Q: What surface of the target does the binder cover?

A: The target is the UPF0102 protein ENR17_00985 from Bacteroidota, possibly just one domain of it. The modelled site takes in one face of a helix, a neighbouring stretch of strand and several loops, with both nonpolar and charged side chains. All the structures and effects on binding described here come from computation, not from experiment.

Q: The target sequence is: MPSNLETGKQGEQIATEFLEAKGWRIAERNWRAGRGEIDLIAWAEERLLVFVEVKTRAGDGFGGPEEAVDARKQDIMARTAGAYMEHIGYDWEIRFDIVAVLLKGDKVLEIRHVEDAFFPM

The starting design, a minibinder of 71 residues, is: QPPSLKTALFRVSLPVEKNPGITAEEVVDAIVEILGLPPEEKKERRREIVEEFREKPGDFPPEVAAKLAAL

Modelled complex:
Amino acid sequence: MPSNLETGKQGEQIATEFLEAKGWRIAERNWRAGRGEIDLIAWAEERLLVFVEVKTRAGDGFGGPEEAVDARKQDIMARTAGAYMEHIGYDWEIRFDIVAVLLKGDKVLEIRHVEDAFFPM
Amino acid sequence: QPPSLKTALFRVSLPVEKNPGITAEEVVDAIVEILGLPPEEKKERRREIVEEFREKPGDFPPEVAAKLAAL
């Protein structure tokens, strides 16, 4: 059975492919600054940069508190996103999304893309 | 696509946090600059931002709200 690390990496790869199938361009995977890490950073459009949290679940469904990003995580993501924008000199629109991947073994049961899932304050 | 107000507020939060001496007027000026408006529209937009803060201060990041509270 795959480890939690392997399941998370599998979920990130599935999310990457899902977003690319929508025509998005993946700019970064697992980008780190300070204490923070952003799972995926992607261009939804030329001037829309999206920071994506990937949630991977094994089992029978989505739901519950695990799909939310708590306030502390949002704050860390905000700082990390700001660092990325400064790093590449990007001054235009951003968004924070969640991509939730439900797996049963190797099989993808469901992918949910929650656009504009939160905006860190 | 020009940045939304939400994105502009996000962008000023870090400079505001790093510069405790920044004034409320300077914060509003920075927001207006990020929004990328023609010069003739900036004065009215400044007024609108202050009014939006007064109506719904919770829609503003805490660091920004703390500075704007002085207005």

Each design is compared with the template, meaning the best design so far. What does the binder substitution Q1R do?

A: It comes out level with the start in the prediction. Position 1 is the tip of the binder's opening loop. The starting design has no reliable placement on the target, and putting a positive charge here does not give it one. The start remains the template.

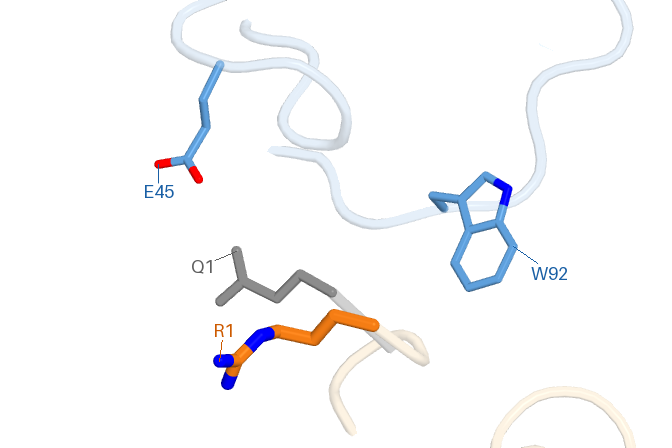
Binder substitution Q1R near target E45 and W92, with the old side chain in gray, the new one in orange and target residues in blue. Throughout, dashed lines are the polar contacts of just the one model drawn; only those that persist from model to model count as bonds in the text.

Q: What about R11L, in the binder's first helix?

A: That design comes out behind in the prediction. A charged side chain gives way to a hydrophobic one, but neither version docks convincingly, so there are no trustworthy contacts to explain the drop.

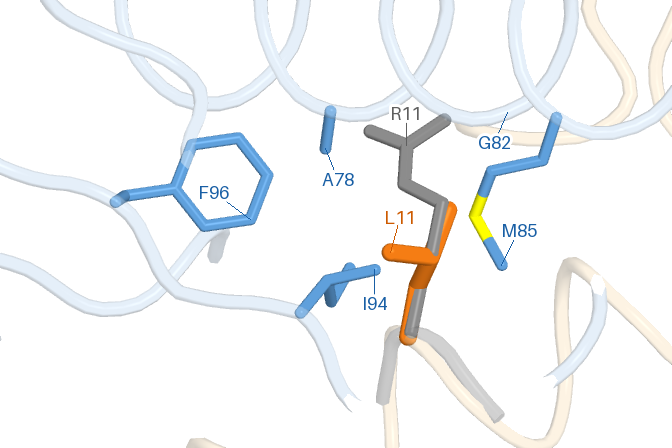
R11L with target A78, G82, M85, I94 and F96, the old binder laid onto the new pose.

Q: And R11N at the same position?

A: The prediction puts it behind too, with the placement still uncertain. Both a greasy and a small polar replacement do worse than arginine, which suggests that its length or charge is useful. R11 stays.

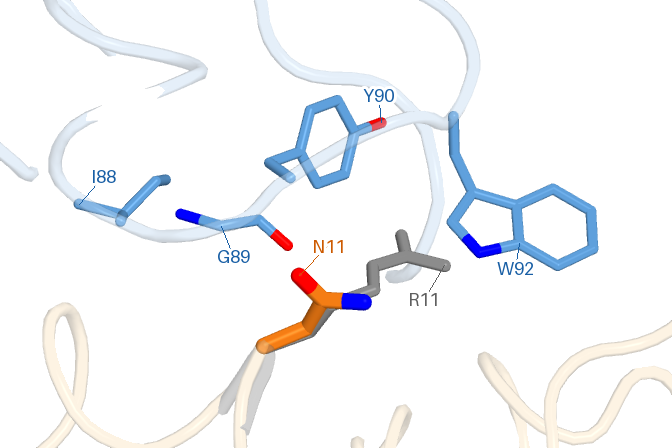
R11N with target I88, G89, Y90 and W92, the old binder laid onto the new pose.

Q: What happens with K6R, earlier in that helix?

A: It comes out far ahead in the prediction and becomes the template. The binder now has a well-defined position, in which R6 forms a salt bridge with target D116 and rests against target F119. Arginine keeps lysine's charge but spreads it over a flat group that can offer several hydrogen bonds to a carboxylate and lie against an aromatic ring. That plausibly suits this pair of neighbours.

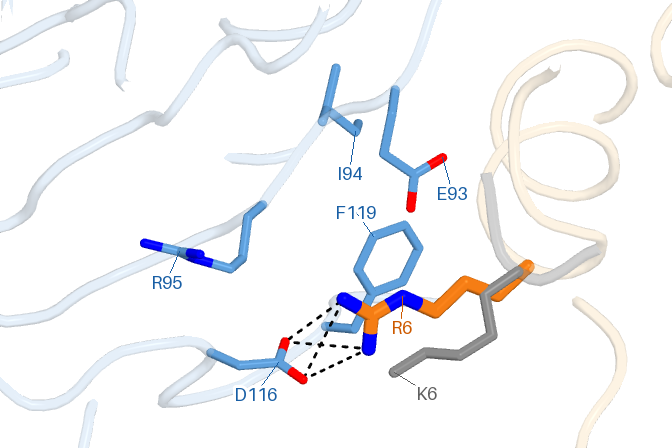
K6R with target E93, I94, R95, D116 and F119.

Q: How do R11H and F60Q fare together?

A: They fall behind in the prediction. In the template, binder R11 lies against target M85 and D91, hydrogen bonds to the D91 backbone and forms a salt bridge with its side chain. H11 keeps the packing and the backbone bond, and adds one to the backbone of target W92, but the shorter, mostly neutral histidine loses the salt bridge. Binder L14 also gains contact with target G82, while loop position 60 only grazes target M121 either way. The lost charge pair may be the cost, though the two substitutions cannot be separated.

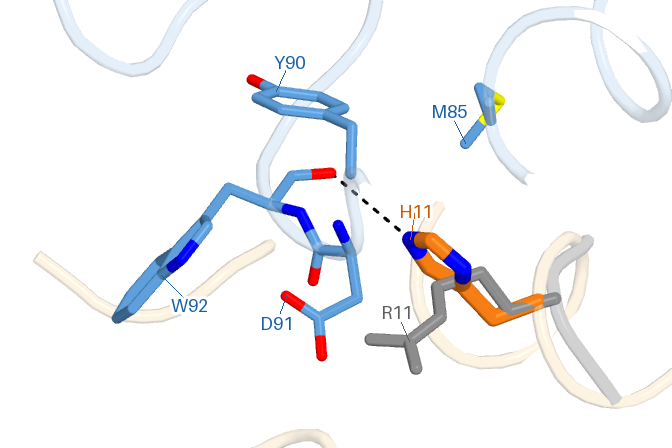
R11H with target M85, Y90, D91 and W92.

Q: What does S4K do in the opening loop?

A: In the prediction, it comes out behind. Binder S4 hydrogen bonds to target E93 through both its backbone and its hydroxyl. K4 keeps the backbone bond, but its side chain simply lies against E93 and forms no salt bridge. Binder T7 also stops packing against E93, and binder F10 loses touch with target M85. In this loop, lysine seems a poor trade for the short hydrogen bond donor.

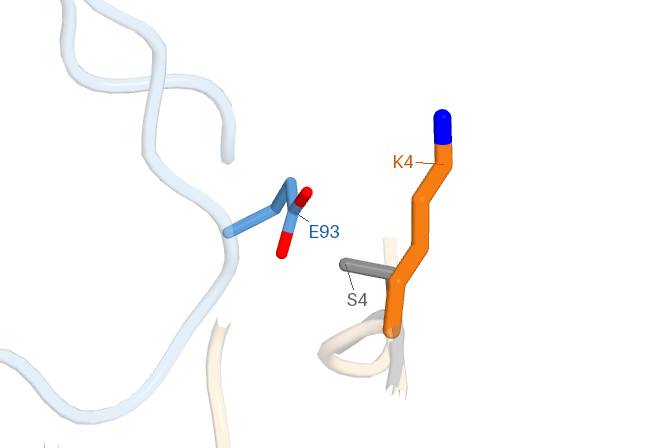
S4K beside target E93.

Q: What about R6K, P15A, V28A and I31L combined?

A: This design also trails in the prediction. K6 still pairs with target D116 and touches F119, and the other three positions have no lasting contact with the target. Binder K18 gains a salt bridge to target E86, while F10 loses M85. Going back to lysine is a reasonable suspect, given what K6R does alone, but the contacts do not settle it.

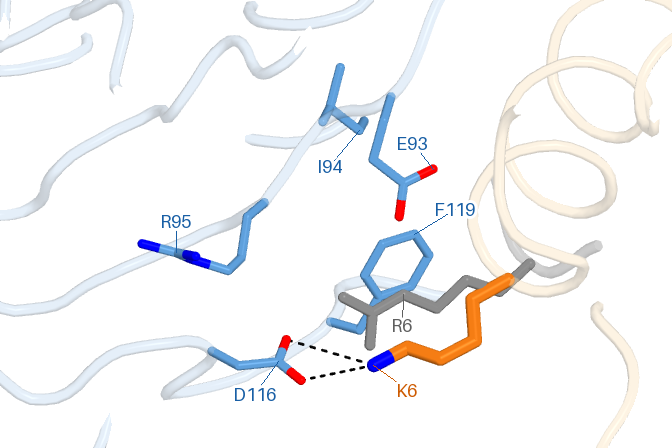
R6K with target E93, I94, R95, D116 and F119.

Q: How does a design with Q1V, P3Y, F10G and E17S compare?

A: It comes out far behind in the prediction, and its placement becomes unreliable. In the template, binder F10 nestles among target A78, G82, M85, I94, F96 and F119, a hydrophobic pocket that glycine would leave empty. The design also replaces P3, which leans on target W92, E17, which pairs with target R79, and Q1, which brushes W92. Losing the ring is the likeliest cause, though it is not isolated.

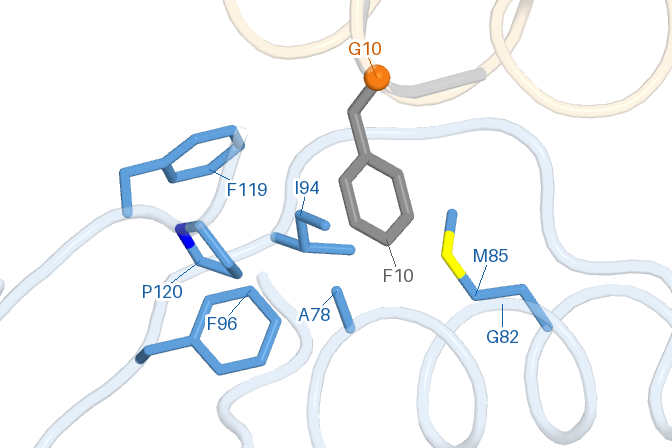
F10G with target A78, G82, M85, I94, F96, F119 and P120, the variant laid onto the earlier design's pose.

Q: And R6L, T7N, E17Y and F60V?

A: The prediction leaves this one far behind, again with no dependable docking. Leucine cannot replace R6's salt bridge to target D116, nor tyrosine E17's bridge to target R79. T7, which hydrogen bonds to target E93 and sits against it, changes shape as well, while F60 has only a glancing contact to lose. Disturbing several polar links at once probably accounts for the fall.

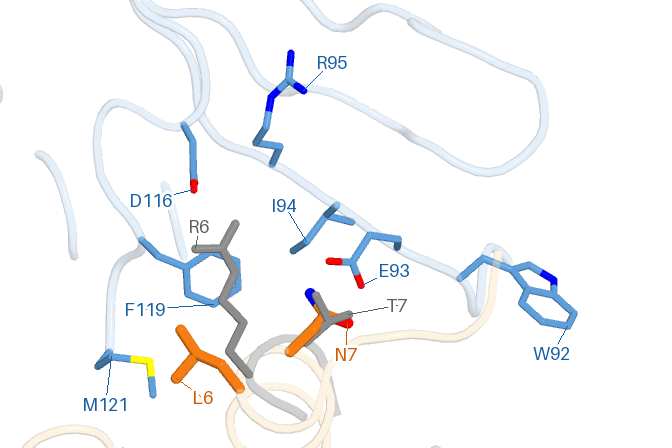
T7N and R6L with target W92, E93, I94, R95, D116, F119 and M121, the variant laid onto the earlier design's pose.

Q: What comes of Q1P with P3I?

A: The pair comes out ahead in the prediction, and both enter the template. I3 lies against target W92, as P3 does before it. P1 skims target R47 as well as W92. The contacts change little, so the explanation is tentative: branched isoleucine may cover the tryptophan ring better, and proline may stiffen the tip of the chain.

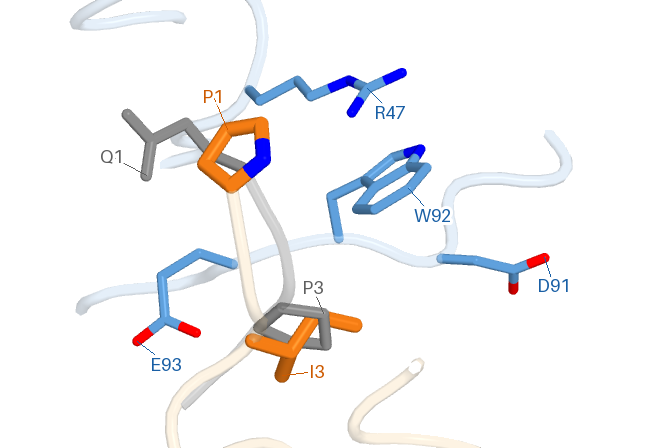
P3I and Q1P with target R47, D91, W92 and E93.

Q: How about I3T, S4G, F60E and P61S?

A: Together they land far behind in the prediction. T3 gives up the packing on target W92 for a hydrogen bond to the backbone of target D91. G4 keeps its backbone bond to target E93 but has no hydroxyl for the other. S61 only grazes target M121, where P61 sits against it, and position 60 remains marginal. Binder F10 picks up M121, yet nonpolar contact thins in two separate loops, which may explain much of the loss.

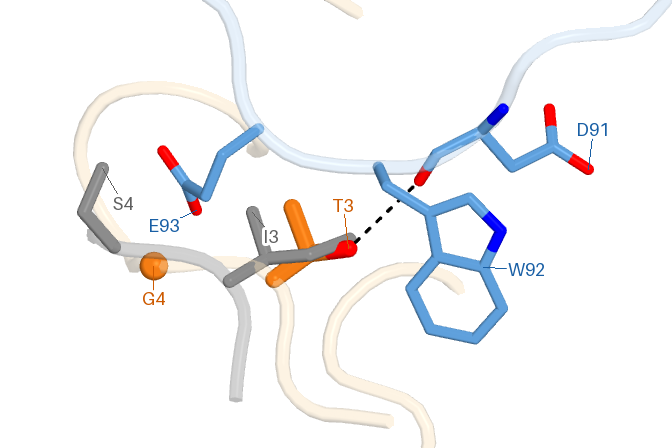
I3T and S4G with target D91, W92 and E93.

Q: What do I3F, R6L, F10W and D59Q do?

A: They come out far behind in the prediction, with no reliable placement. R6L again removes the charge facing target D116. Tryptophan may be too bulky for the F10 pocket, and F3 changes the shape presented to target W92. D59 hardly reaches target M121 to begin with. No single substitution can be blamed.

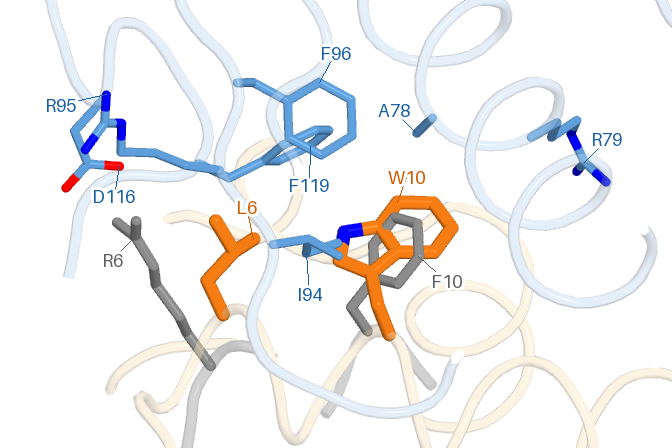
F10W and R6L with target A78, R79, I94, R95, F96, D116 and F119.

Q: What about F10Y alone?

A: That one added hydroxyl puts the design far behind in the prediction. Y10 hydrogen bonds to the backbone of target A78 and G82. It still touches A78, I94 and F119 and adds M85, but no longer packs against G82 or F96. The hydroxyl probably pushes the ring out of its best seat, and burying a polar group is costly. The new hydrogen bonds do not appear to repay that.

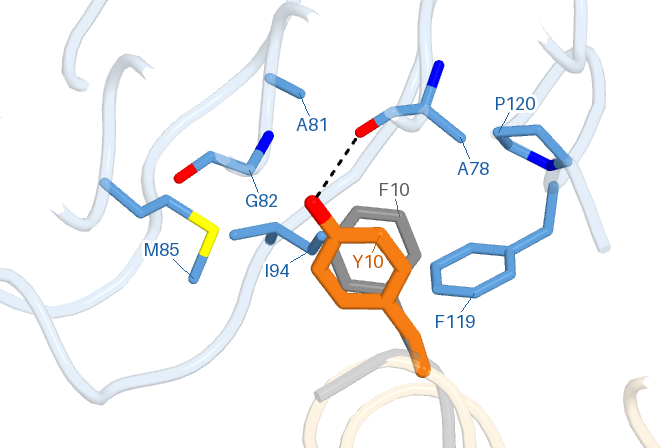
F10Y with target A78, A81, G82, M85, I94, F119 and P120.

Q: How do S4K, P15A, E17Q and G36P fare as a set?

A: This design comes out ahead in the prediction, and all four carry forward in the new template. K4 lies against target E93 without either of serine's hydrogen bonds, and binder P1 now settles onto target E45, L48 and E93. Q17 loses the salt bridge to target R79, R11 loses its bridge to D91, and F10 loses contact with G82. A15 and P36 stay off the target, though replacing a helix proline and stiffening a loop could both steady the binder's fold.

S4K on its own comes out behind in an earlier template, so it either suits the loop with P1 and I3 or is outweighed by its companions. The gain cannot be assigned to any one of them.

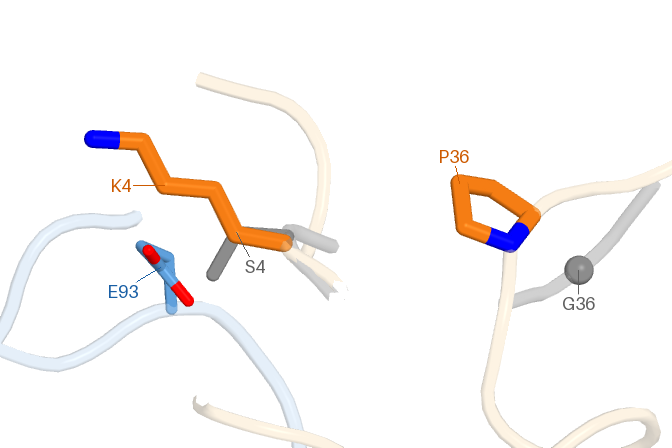
S4K and G36P, with target E93.

Q: What does I31L do in the second helix?

A: The prediction shows essentially no change, so the template keeps I31. Neither side chain holds a contact with the target. The salt bridge from binder R11 to target D91 returns without a clear benefit, suggesting that it is not decisive here.

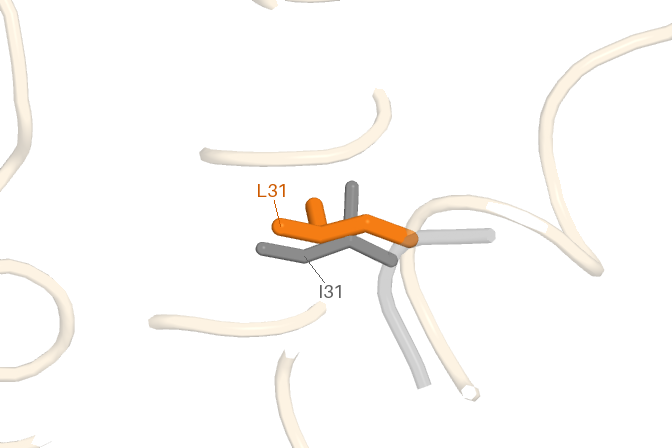
I31L, with no target residue close enough to draw.

Q: And L14F, in the first helix?

A: It comes out about even in the prediction. L14 rests against target R79, and F14 reaches target G82 as well, while F10 regains G82. Either hydrophobic side chain seems to serve, and L14 stays.

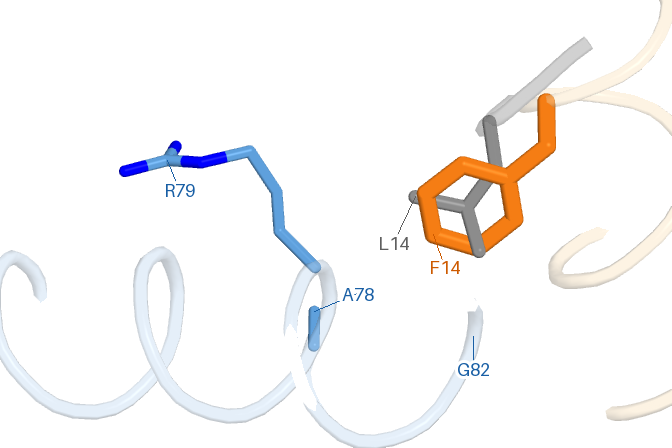
L14F with target A78, R79 and G82.

Q: What about E41D, in the third helix?

A: It is neither ahead nor behind in the prediction. The side chain gets shorter, keeps its charge and makes no steady contact with the target in either form. The template is unchanged.

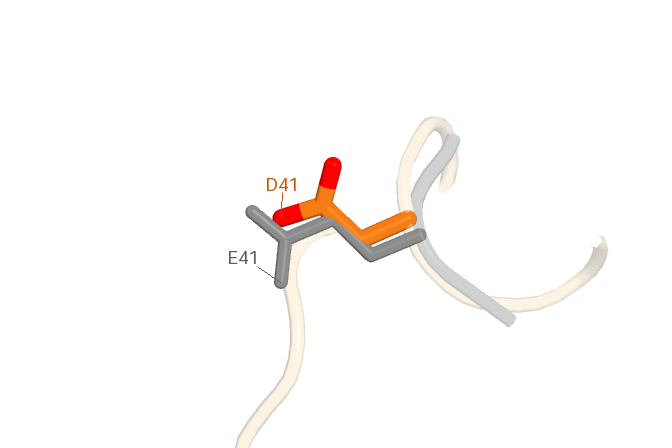
E41D, with no target residue near enough to draw.

Q: Which design is best overall?

A: The one carrying Q1P, P3I, S4K, K6R, P15A, E17Q and G36P. It comes out far ahead of the start in the prediction, with a confidently modelled interface.

Its sequence is: PPIKLRTALFRVSLAVQKNPGITAEEVVDAIVEILPLPPEEKKERRREIVEEFREKPGDFPPEVAAKLAAL

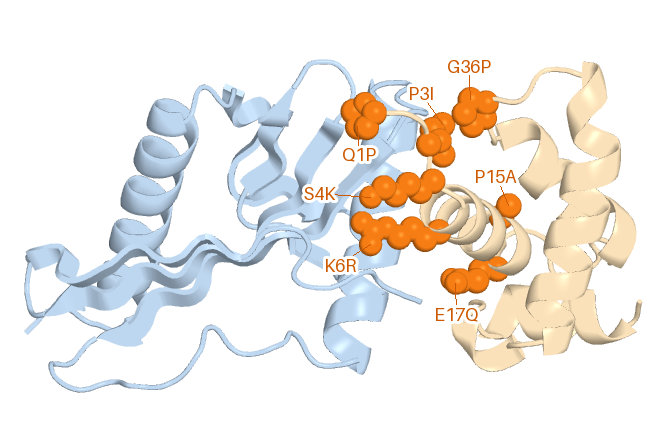
The whole final complex, with the target in pale blue, the binder in pale orange and side chains that differ from the start as orange spheres.

Q: What does this target want from a binder?

A: The predictions favor an interface carried by the first helix and the loop before it. The clearest preferences are arginine at binder position 6, against target D116 and F119, and phenylalanine at 10, among target A78, I94, F96 and F119. Arginine at 11 lies along target M85 and D91, and leucine or phenylalanine at 14 covers target R79. The best design also pairs binder T7 with target E93 and binder K18 with target E86, though neither is tested alone.

Around that core, the favored design has nonpolar side chains in its loops: P1 on target E45, L48 and E93, I3 on W92 and P61 on M121. The merit of serine or lysine at 4 may depend on the rest of the design, and the salt bridge from 17 appears dispensable.

The predictions argue against a hydroxyl on the ring at 10 and against replacing R11. Less certainly, since they come with other substitutions, they disfavor glycine or tryptophan at 10, leucine at 6, and small polar residues at 3 and 61. Extra hydrogen bonds are not expected to make up for a poorer hydrophobic fit.